# Shaping a minibinder for a DUF3606 protein

The target is a DUF3606 domain-containing protein from Burkholderiales.

Target sequence: MTQPRPGSEPSSRPALIDPYDEGDMRHWAEKLSVTVEQLREAVAQAGPRPEQVGEYLLRMRADDHRVP

Starting binder: SPPGMSPARRQRYHDAKMVVALRALRRNRGLVRRAGVSEDDFFSALLDAIQEALRIAAERGLSLEEAIRLFRRRAEELRRAVAAQ

Predicted complex (target, then binder):
Amino acid sequence: MTQPRPGSEPSSRPALIDPYDEGDMRHWAEKLSVTVEQLREAVAQAGPRPEQVGEYLLRMRADDHRVP
Amino acid sequence: SPPGMSPARRQRYHDAKMVVALRALRRNRGLVRRAGVSEDDFFSALLDAIQEALRIAAERGLSLEEAIRLFRRRAEELRRAVAAQ
């Protein structure tokens, strides 16, 4: 059962990374220049928002650069 | 097929792309929200613009600095399109 929309018509909606949609994962992995496996981990840790995923990836790499 | 770039250099290259895109999104977030344009769509367009600029630069042997200039030109076009909403 679907609910009819209210009288508001702003059409923009947040586009979130869907970790269960293989096409969406490949699409975002390509855009973010990471592997699908790296993206899956980033979404699991930082949530599905592309900005938050991007910040997570940068933060994790900055910390890792001190490793032996 | 070797990548032609060390893993550490490749990582810094990708990190730079991400920093540029995130800064551009943040700089324009208020405009994007006021226009009712999806922030995610705008971020996606910025990533596409960076990828295209880097592809052109690789084809033509341009520097990273020149690639950033190509990106900034496209980003300004995107900003103007949002502002016209």
């Amino acid at each position: 059962m679907t609910q009819p929309r209210p009288g508001s018509e702003p059409s923009s909606r947040p586009a979130l990374i869907d970790p269960y949609d293989e096409g969406d994962m490949r699409h975002w992995a390509e855009k973010l220049s990471v592997t699908v496996e790296q993206l899956r981990e980033a979404v699991a840790q930082a949530g599905p928002r592309p900005e938050q995923v991007g910040e997570y990836l940068l933060r994790m790499r900055a910390d890792d650069h001190r490793v032996p | 097929s070797p990548p032609g770039m060390s893993p550490a250099r490749r990582q810094r290259y990708h990190d730079a792309k991400m920093v540029v895109a995130l800064r551009a999104l943040r700089r324009n977030r208020g405009l994007v929200r006021r226009a009712g344009v999806s922030e995610d769509d705008f971020f996606s367009a910025l990533l596409d613009a960076i990828q295209e600029a880097l592809r052109i630069a690789a084809e033509r042997g341009l520097s990273l600095e020149e690639a950033i200039r190509l990106f900034r030109r496209r980003a300004e076009e995107l900003r103007r399109a949002v502002a016209a909403q």

Every structure and binding outcome here is computed rather than measured.

## The binder's first helix and the loop after it

Problem: Suppose R9E and S38D enter the starting binder, our reference. Its Arg9 has no steady target contact, while Ser38 grazes target Ser12, Arg13 and Ala15. What happens to binding?

Solution: Little change is predicted, so the reference stays. Glu9 makes no steady contact and Asp38 only brushes target Arg13 and Pro14, which may be why.

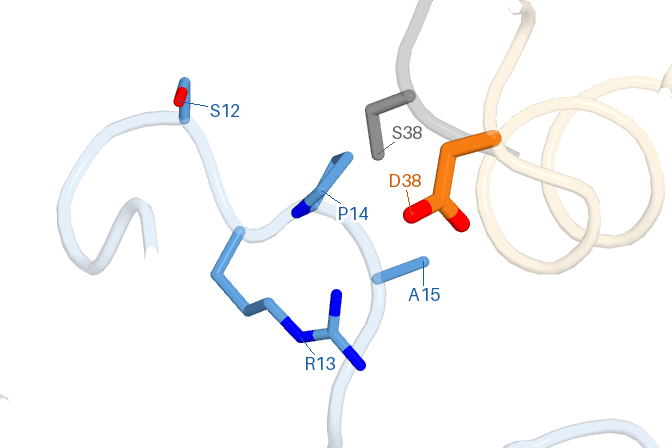
S38D with target Ser12, Arg13, Pro14 and Ala15; old side chains are gray, new ones orange and target residues blue. These views use one predicted model apiece and draw its polar contacts as dashes; a bond that most other predictions lack is treated as absent in the text.

Problem: Binder His14 rests on target Ser33, and Leu25 on target Glu51. Is H14N with L25V affinity-enhancing, affinity-reducing or affinity-neutral?

Solution: Strongly affinity-enhancing in the prediction, making this the reference. Asn14 still meets Ser33, while Val25 only skims Glu51. Smaller side chains may fit better, but the contacts don't explain the gain.

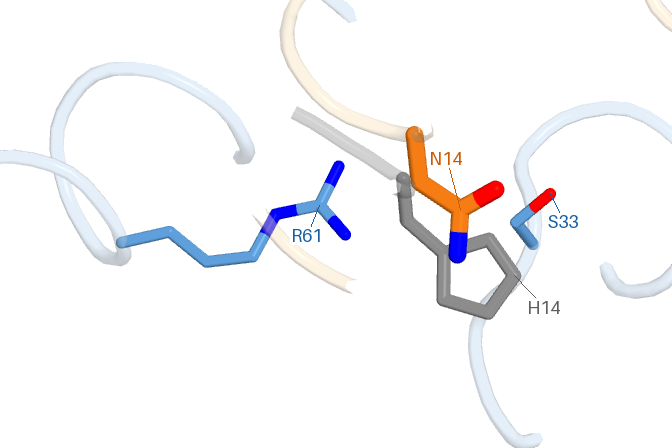
H14N with target Ser33 and Arg61.

## Packing and polar contacts along both helices

Problem: Binder Arg12 grazes target Pro68, and Phe43 lies against target Leu32, Pro50 and Glu51. How does R12K with F43W stack up against the reference?

Solution: Far behind in predicted binding, with no reliable bound arrangement. Tryptophan's larger ring may not fit, though R12K could contribute.

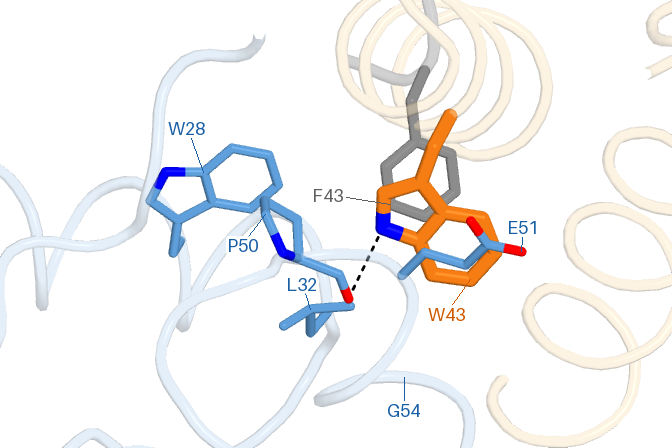
F43W with target Trp28, Leu32, Pro50, Glu51 and Gly54.

Problem: You might order F43L with L47Y, changing the same Phe43 plus Leu47, which leans on target Lys31. Should you expect better or worse binding?

Solution: Much worse, the prediction says, and no convincing complex emerges. Leucine gives up a flat aromatic face and tyrosine adds bulk; either could spoil the fit.

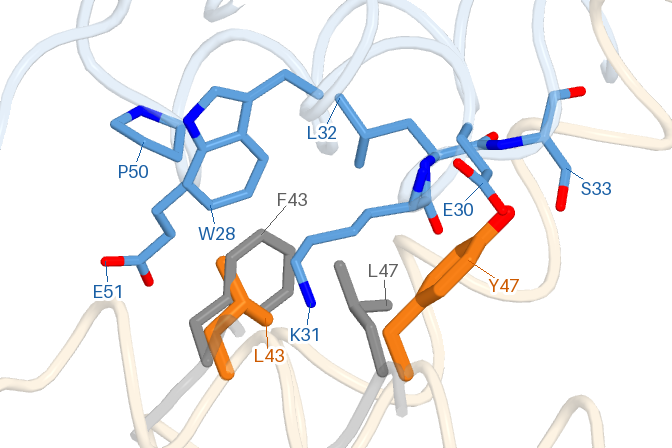
F43L and L47Y overlaid on the reference pose, with target Trp28, Lys31, Leu32 and Pro50.

Problem: Binder Arg26 and Asp48 form salt bridges with target Glu55 and Lys31, respectively. What would R26H with D48S do to binding?

Solution: It is predicted to weaken. His26 and Ser48 keep those partners through hydrogen bonds, which probably cannot replace the attraction between opposite charges.

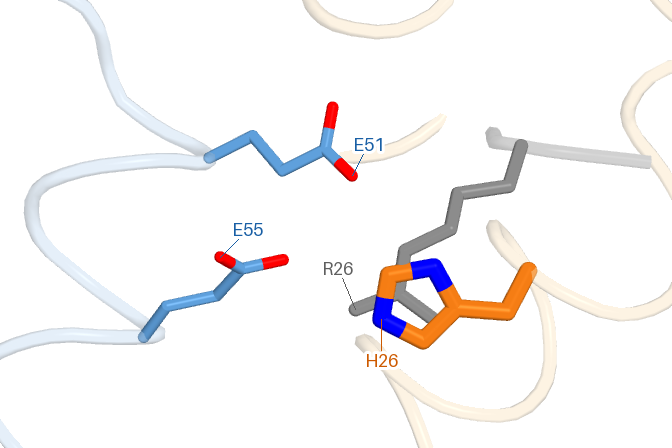
R26H with target Glu51 and Glu55.

Problem: Binder Lys17 hydrogen-bonds to target Ser33 and the backbone of target Lys31, while binder Asp41 has no steady partner. How would you categorise K17L with D41A?

Solution: Affinity-enhancing, as modelled, and it becomes the reference. Leu17 loses those bonds, but Ala41 brushes target Pro10, Ser11, Arg13 and Ala15. Binder Ser38, Leu47 and Gln51 gain contacts with target Ser11, Trp28 and Lys31, respectively, while some packing on target Leu32 and Ser33 disappears. Small, uncharged alanine may let the target's loop settle closer.

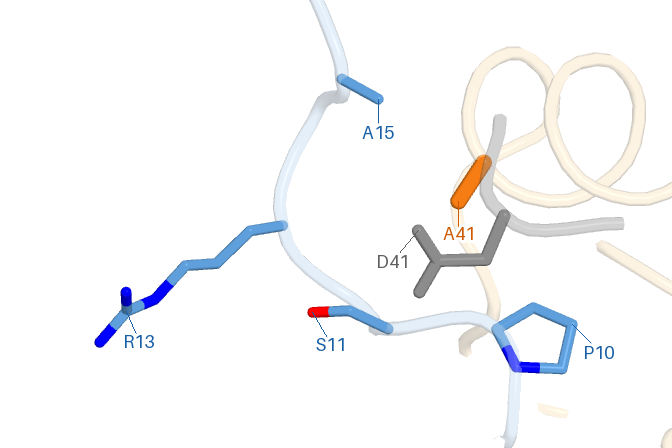
D41A with target Pro10, Ser11, Arg13 and Ala15.

Problem: Binder Asp40 touches target Ala15 and Pro50 and pairs with Arg49, close to the target's like-charged Glu51. Binder Phe43 covers Pro50 and Glu51. How does D40E with F43S compare with the reference?

Solution: Far behind, by prediction, with no dependable placement on the target. Losing the aromatic ring is a plausible cause, though glutamate's extra length may also matter.

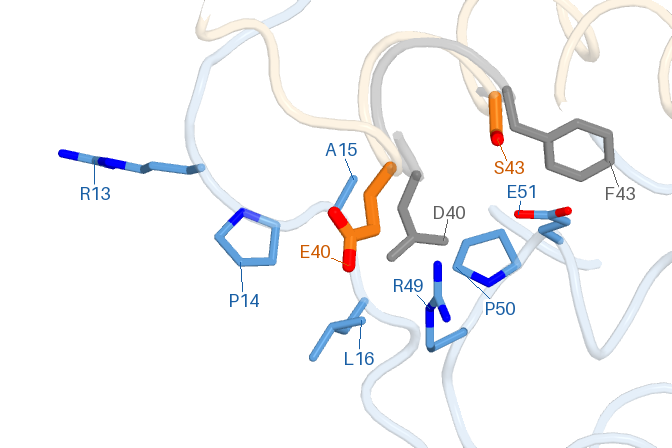
D40E and F43S overlaid on the reference pose, with target Ala15, Arg49, Pro50 and Glu51.

Problem: Binder Asp15 touches target Leu58 and forms a salt bridge with Arg61; binder Ala16 lacks a steady contact. If you order D15E with A16Y, should binding be better or worse?

Solution: Neither; predicted binding is about the same, and the reference stays. Glu15 preserves the bridge and Tyr16 finds no lasting partner, suggesting that position 15 tolerates either acid.

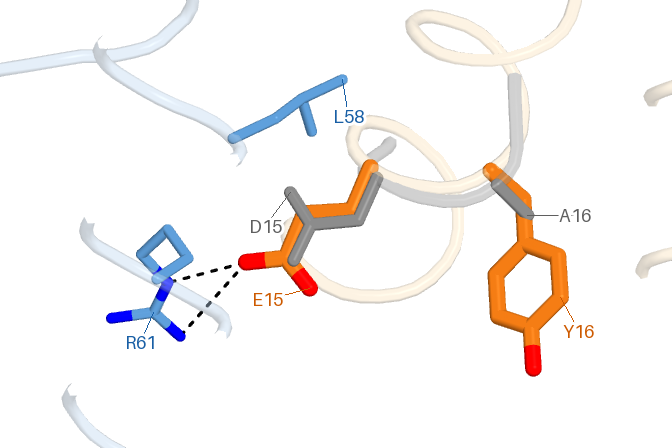
D15E and A16Y with target Leu58 and Arg61.

## Around the target's N-terminal loop and Lys31

Problem: Binder Arg26 pairs with target Glu55. Binder Ser38 rests on target Ser12 and hydrogen-bonds to the backbones of Ser11 and Arg13. Suppose we introduce R26N and S38M: what happens?

Solution: Binding is expected to weaken sharply. Neither new residue holds a steady contact, so losing both the charge pair and the loop bonds is the likely cost.

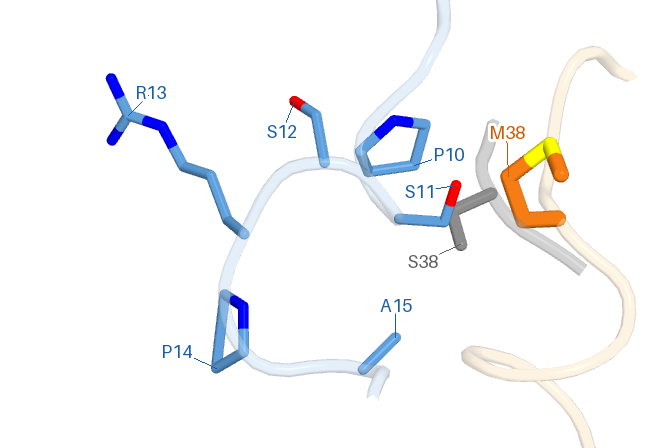
S38M with target Ser11, Ser12 and Arg13.

Problem: Binder Ala24 has no steady partner, and Ala41 skims the target's N-terminal loop. Does A24V with A41D enhance affinity, reduce it or leave it alone?

Solution: It greatly reduces computed affinity. Val24 makes no steady contact, Asp41 grazes only target Ala15, and binder Ser38 loses its backbone bond to target Ser11. This supports alanine at 41, although A24V could share the blame.

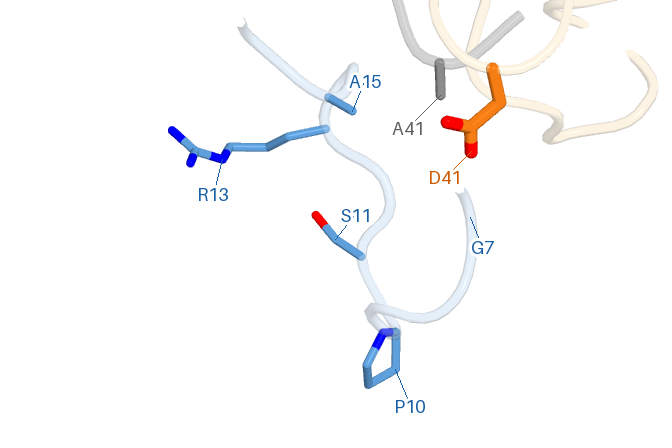
A41D with target Pro10, Ser11, Arg13 and Ala15.

Problem: Binder Asp48 pairs with target Lys31, while binder Gln51 hydrogen-bonds to that lysine's backbone and target Ser33. Where does D48T with Q51M stand against the reference?

Solution: Far behind in modelled binding. Both positions lose their contacts and the binder shifts, suggesting that these polar links help hold it in register.

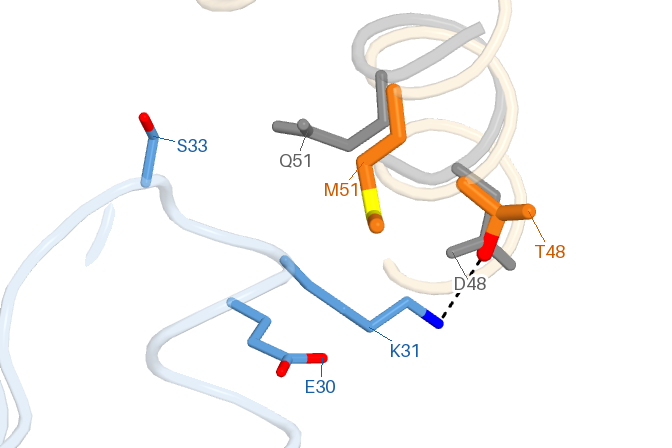
D48T and Q51M with target Glu30, Lys31 and Ser33.

## The binder's loop and the patch around target Pro50

Problem: Binder Ser38 holds target Ser11 through Arg13, and binder Asp40 bridges to target Arg49. Would you expect better or worse binding from S38D with D40F?

Solution: Much worse, as computed. Asp38 contacts only target Pro14. Phe40 spreads across target Pro14, Leu16, Arg49, Pro50 and Glu51, but that packing apparently cannot repay the lost salt bridge and hydrogen bonds.

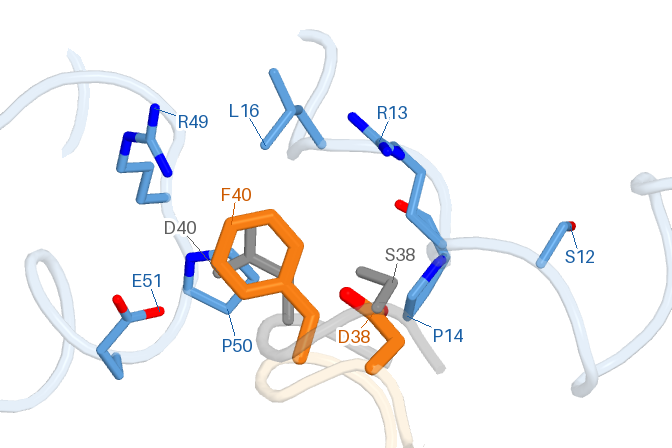
S38D and D40F with target Pro14, Leu16, Arg49, Pro50 and Glu51.

Problem: Binder Leu22 lies against target Glu51 and Glu55, and Phe43 against target Pro50 and Glu51. What would L22H with F43W do?

Solution: Predicted binding falls steeply, and no trustworthy complex is found. Tryptophan may again be too bulky, and polar histidine may be a poor stand-in for leucine.

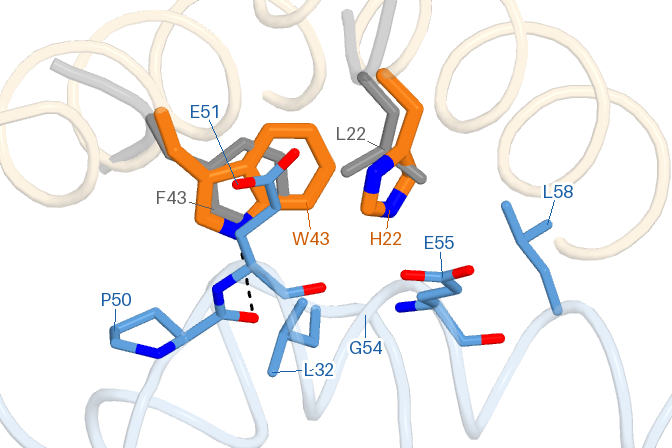
L22H and F43W with target Pro50, Glu51 and Glu55.

Problem: Binder Ser38 bonds to the target's Ser11 and Arg13, and the binder's terminal Gln85 hydrogen-bonds to target Glu9. Which affinity category fits S38F with Q85N?

Solution: Affinity-reducing, in the prediction. Neither replacement keeps a steady contact. Phenylalanine may be too large to nestle against the loop, and asparagine too short to reach Glu9.

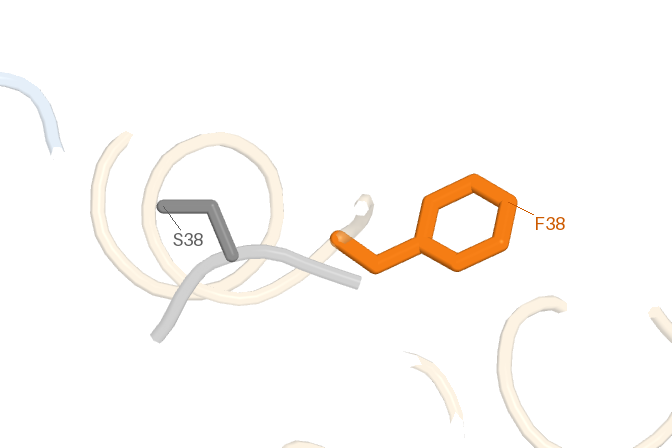
S38F with the reference binder overlaid on the new pose, and no target residue near enough to draw.

Problem: Binder Asp40 pairs with target Arg49, and binder Leu47 rests on target Trp28, Lys31 and Leu32. How does D40G with L47P compare with the reference?

Solution: Far behind in predicted binding, with no reliable complex. Glycine and proline both tend to destabilise helices, so the binder's second helix may lose shape as well as contacts.

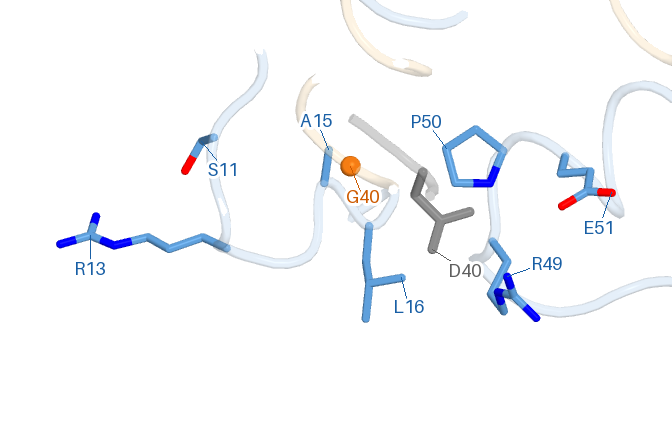
D40G overlaid on the reference pose, with target Ala15, Arg49, Pro50 and Glu51.

Problem: Binder Gln11 hydrogen-bonds to target Arg61, and binder Asp40 pairs with target Arg49. If you order Q11E with D40I, should binding be better or worse?

Solution: Worse; predicted binding drops. Glu11 gains a salt bridge to Arg61, and Ile40 contacts target Pro14, Ala15, Leu16, Trp28 and Pro50. The losses probably outweigh this: the Arg49 bridge disappears, as do binder Arg29's bridge to target Glu51 and the backbone bond to target Ser11.

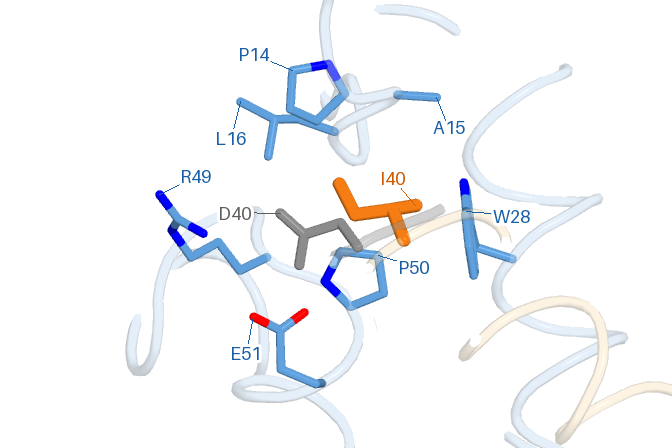
D40I with target Pro14, Ala15, Leu16, Trp28 and Pro50.

Problem: Binder Ser38 engages target Ser11 through Arg13, while binder Glu39 pairs with target Arg49 near like-charged Glu51. Suppose we introduce S38D and E39D: what happens to binding?

Solution: It is predicted to improve, and this becomes the reference. Asp38 keeps the Ser11 backbone bond, lies along target Ser12, Arg13 and Pro14, and hydrogen-bonds to target Ala15's backbone. Asp39 loses the Arg49 bridge, while binder Asp40 gains a bond to Glu51's backbone. Earlier variants with S38D bring no gain, so any benefit from it seems to depend on its neighbours.

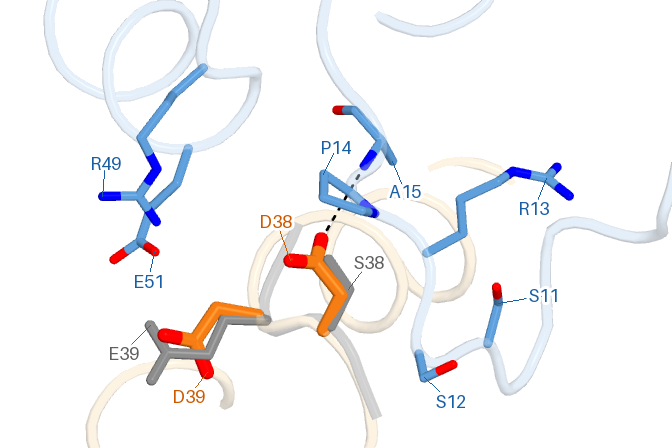
S38D and E39D with target Ser11 through Ala15, Arg49 and Glu51.

## The whole interface

The best design carries H14N, K17L, L25V, S38D, E39D and D41A, and is predicted to bind far better than the start.

Final binder: SPPGMSPARRQRYNDALMVVALRAVRRNRGLVRRAGVDDDAFFSALLDAIQEALRIAAERGLSLEEAIRLFRRRAEELRRAVAAQ

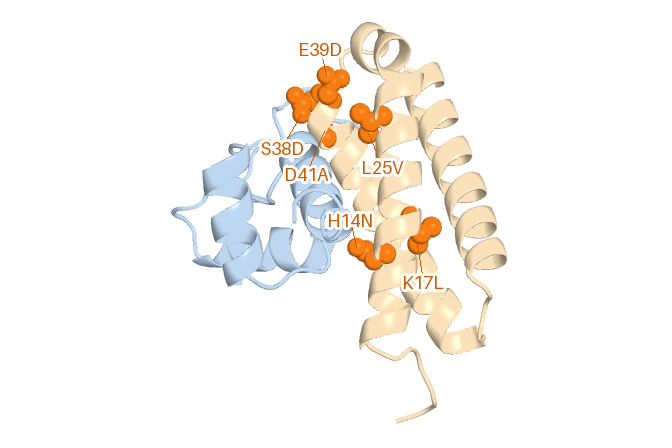
The final complex, with the target pale blue, the binder pale orange and substituted side chains as orange spheres.

The predictions favor a hydrophobic centre on the binder: Phe43 on target Pro50 and Glu51, Leu47 on target Trp28, Lys31 and Leu32, Met18 and Val19 on target Leu58, and Leu22 on target Glu55. Around it, they favor binder acids at 15, 40 and 48 facing target Arg61, Arg49 and Lys31, binder Arg29 facing target Glu51, and binder amides at 14 and 51 bonding to target Ser33. The target's N-terminal loop appears to suit a short polar side chain at binder position 38 and alanine at 41.

Because substitutions come in pairs, individual effects remain inferences. Still, the predictions argue against replacing binder Phe43, placing large hydrophobic residues at 38 or 40, removing the charge at 26 or 48, or putting helix breakers in the second helix.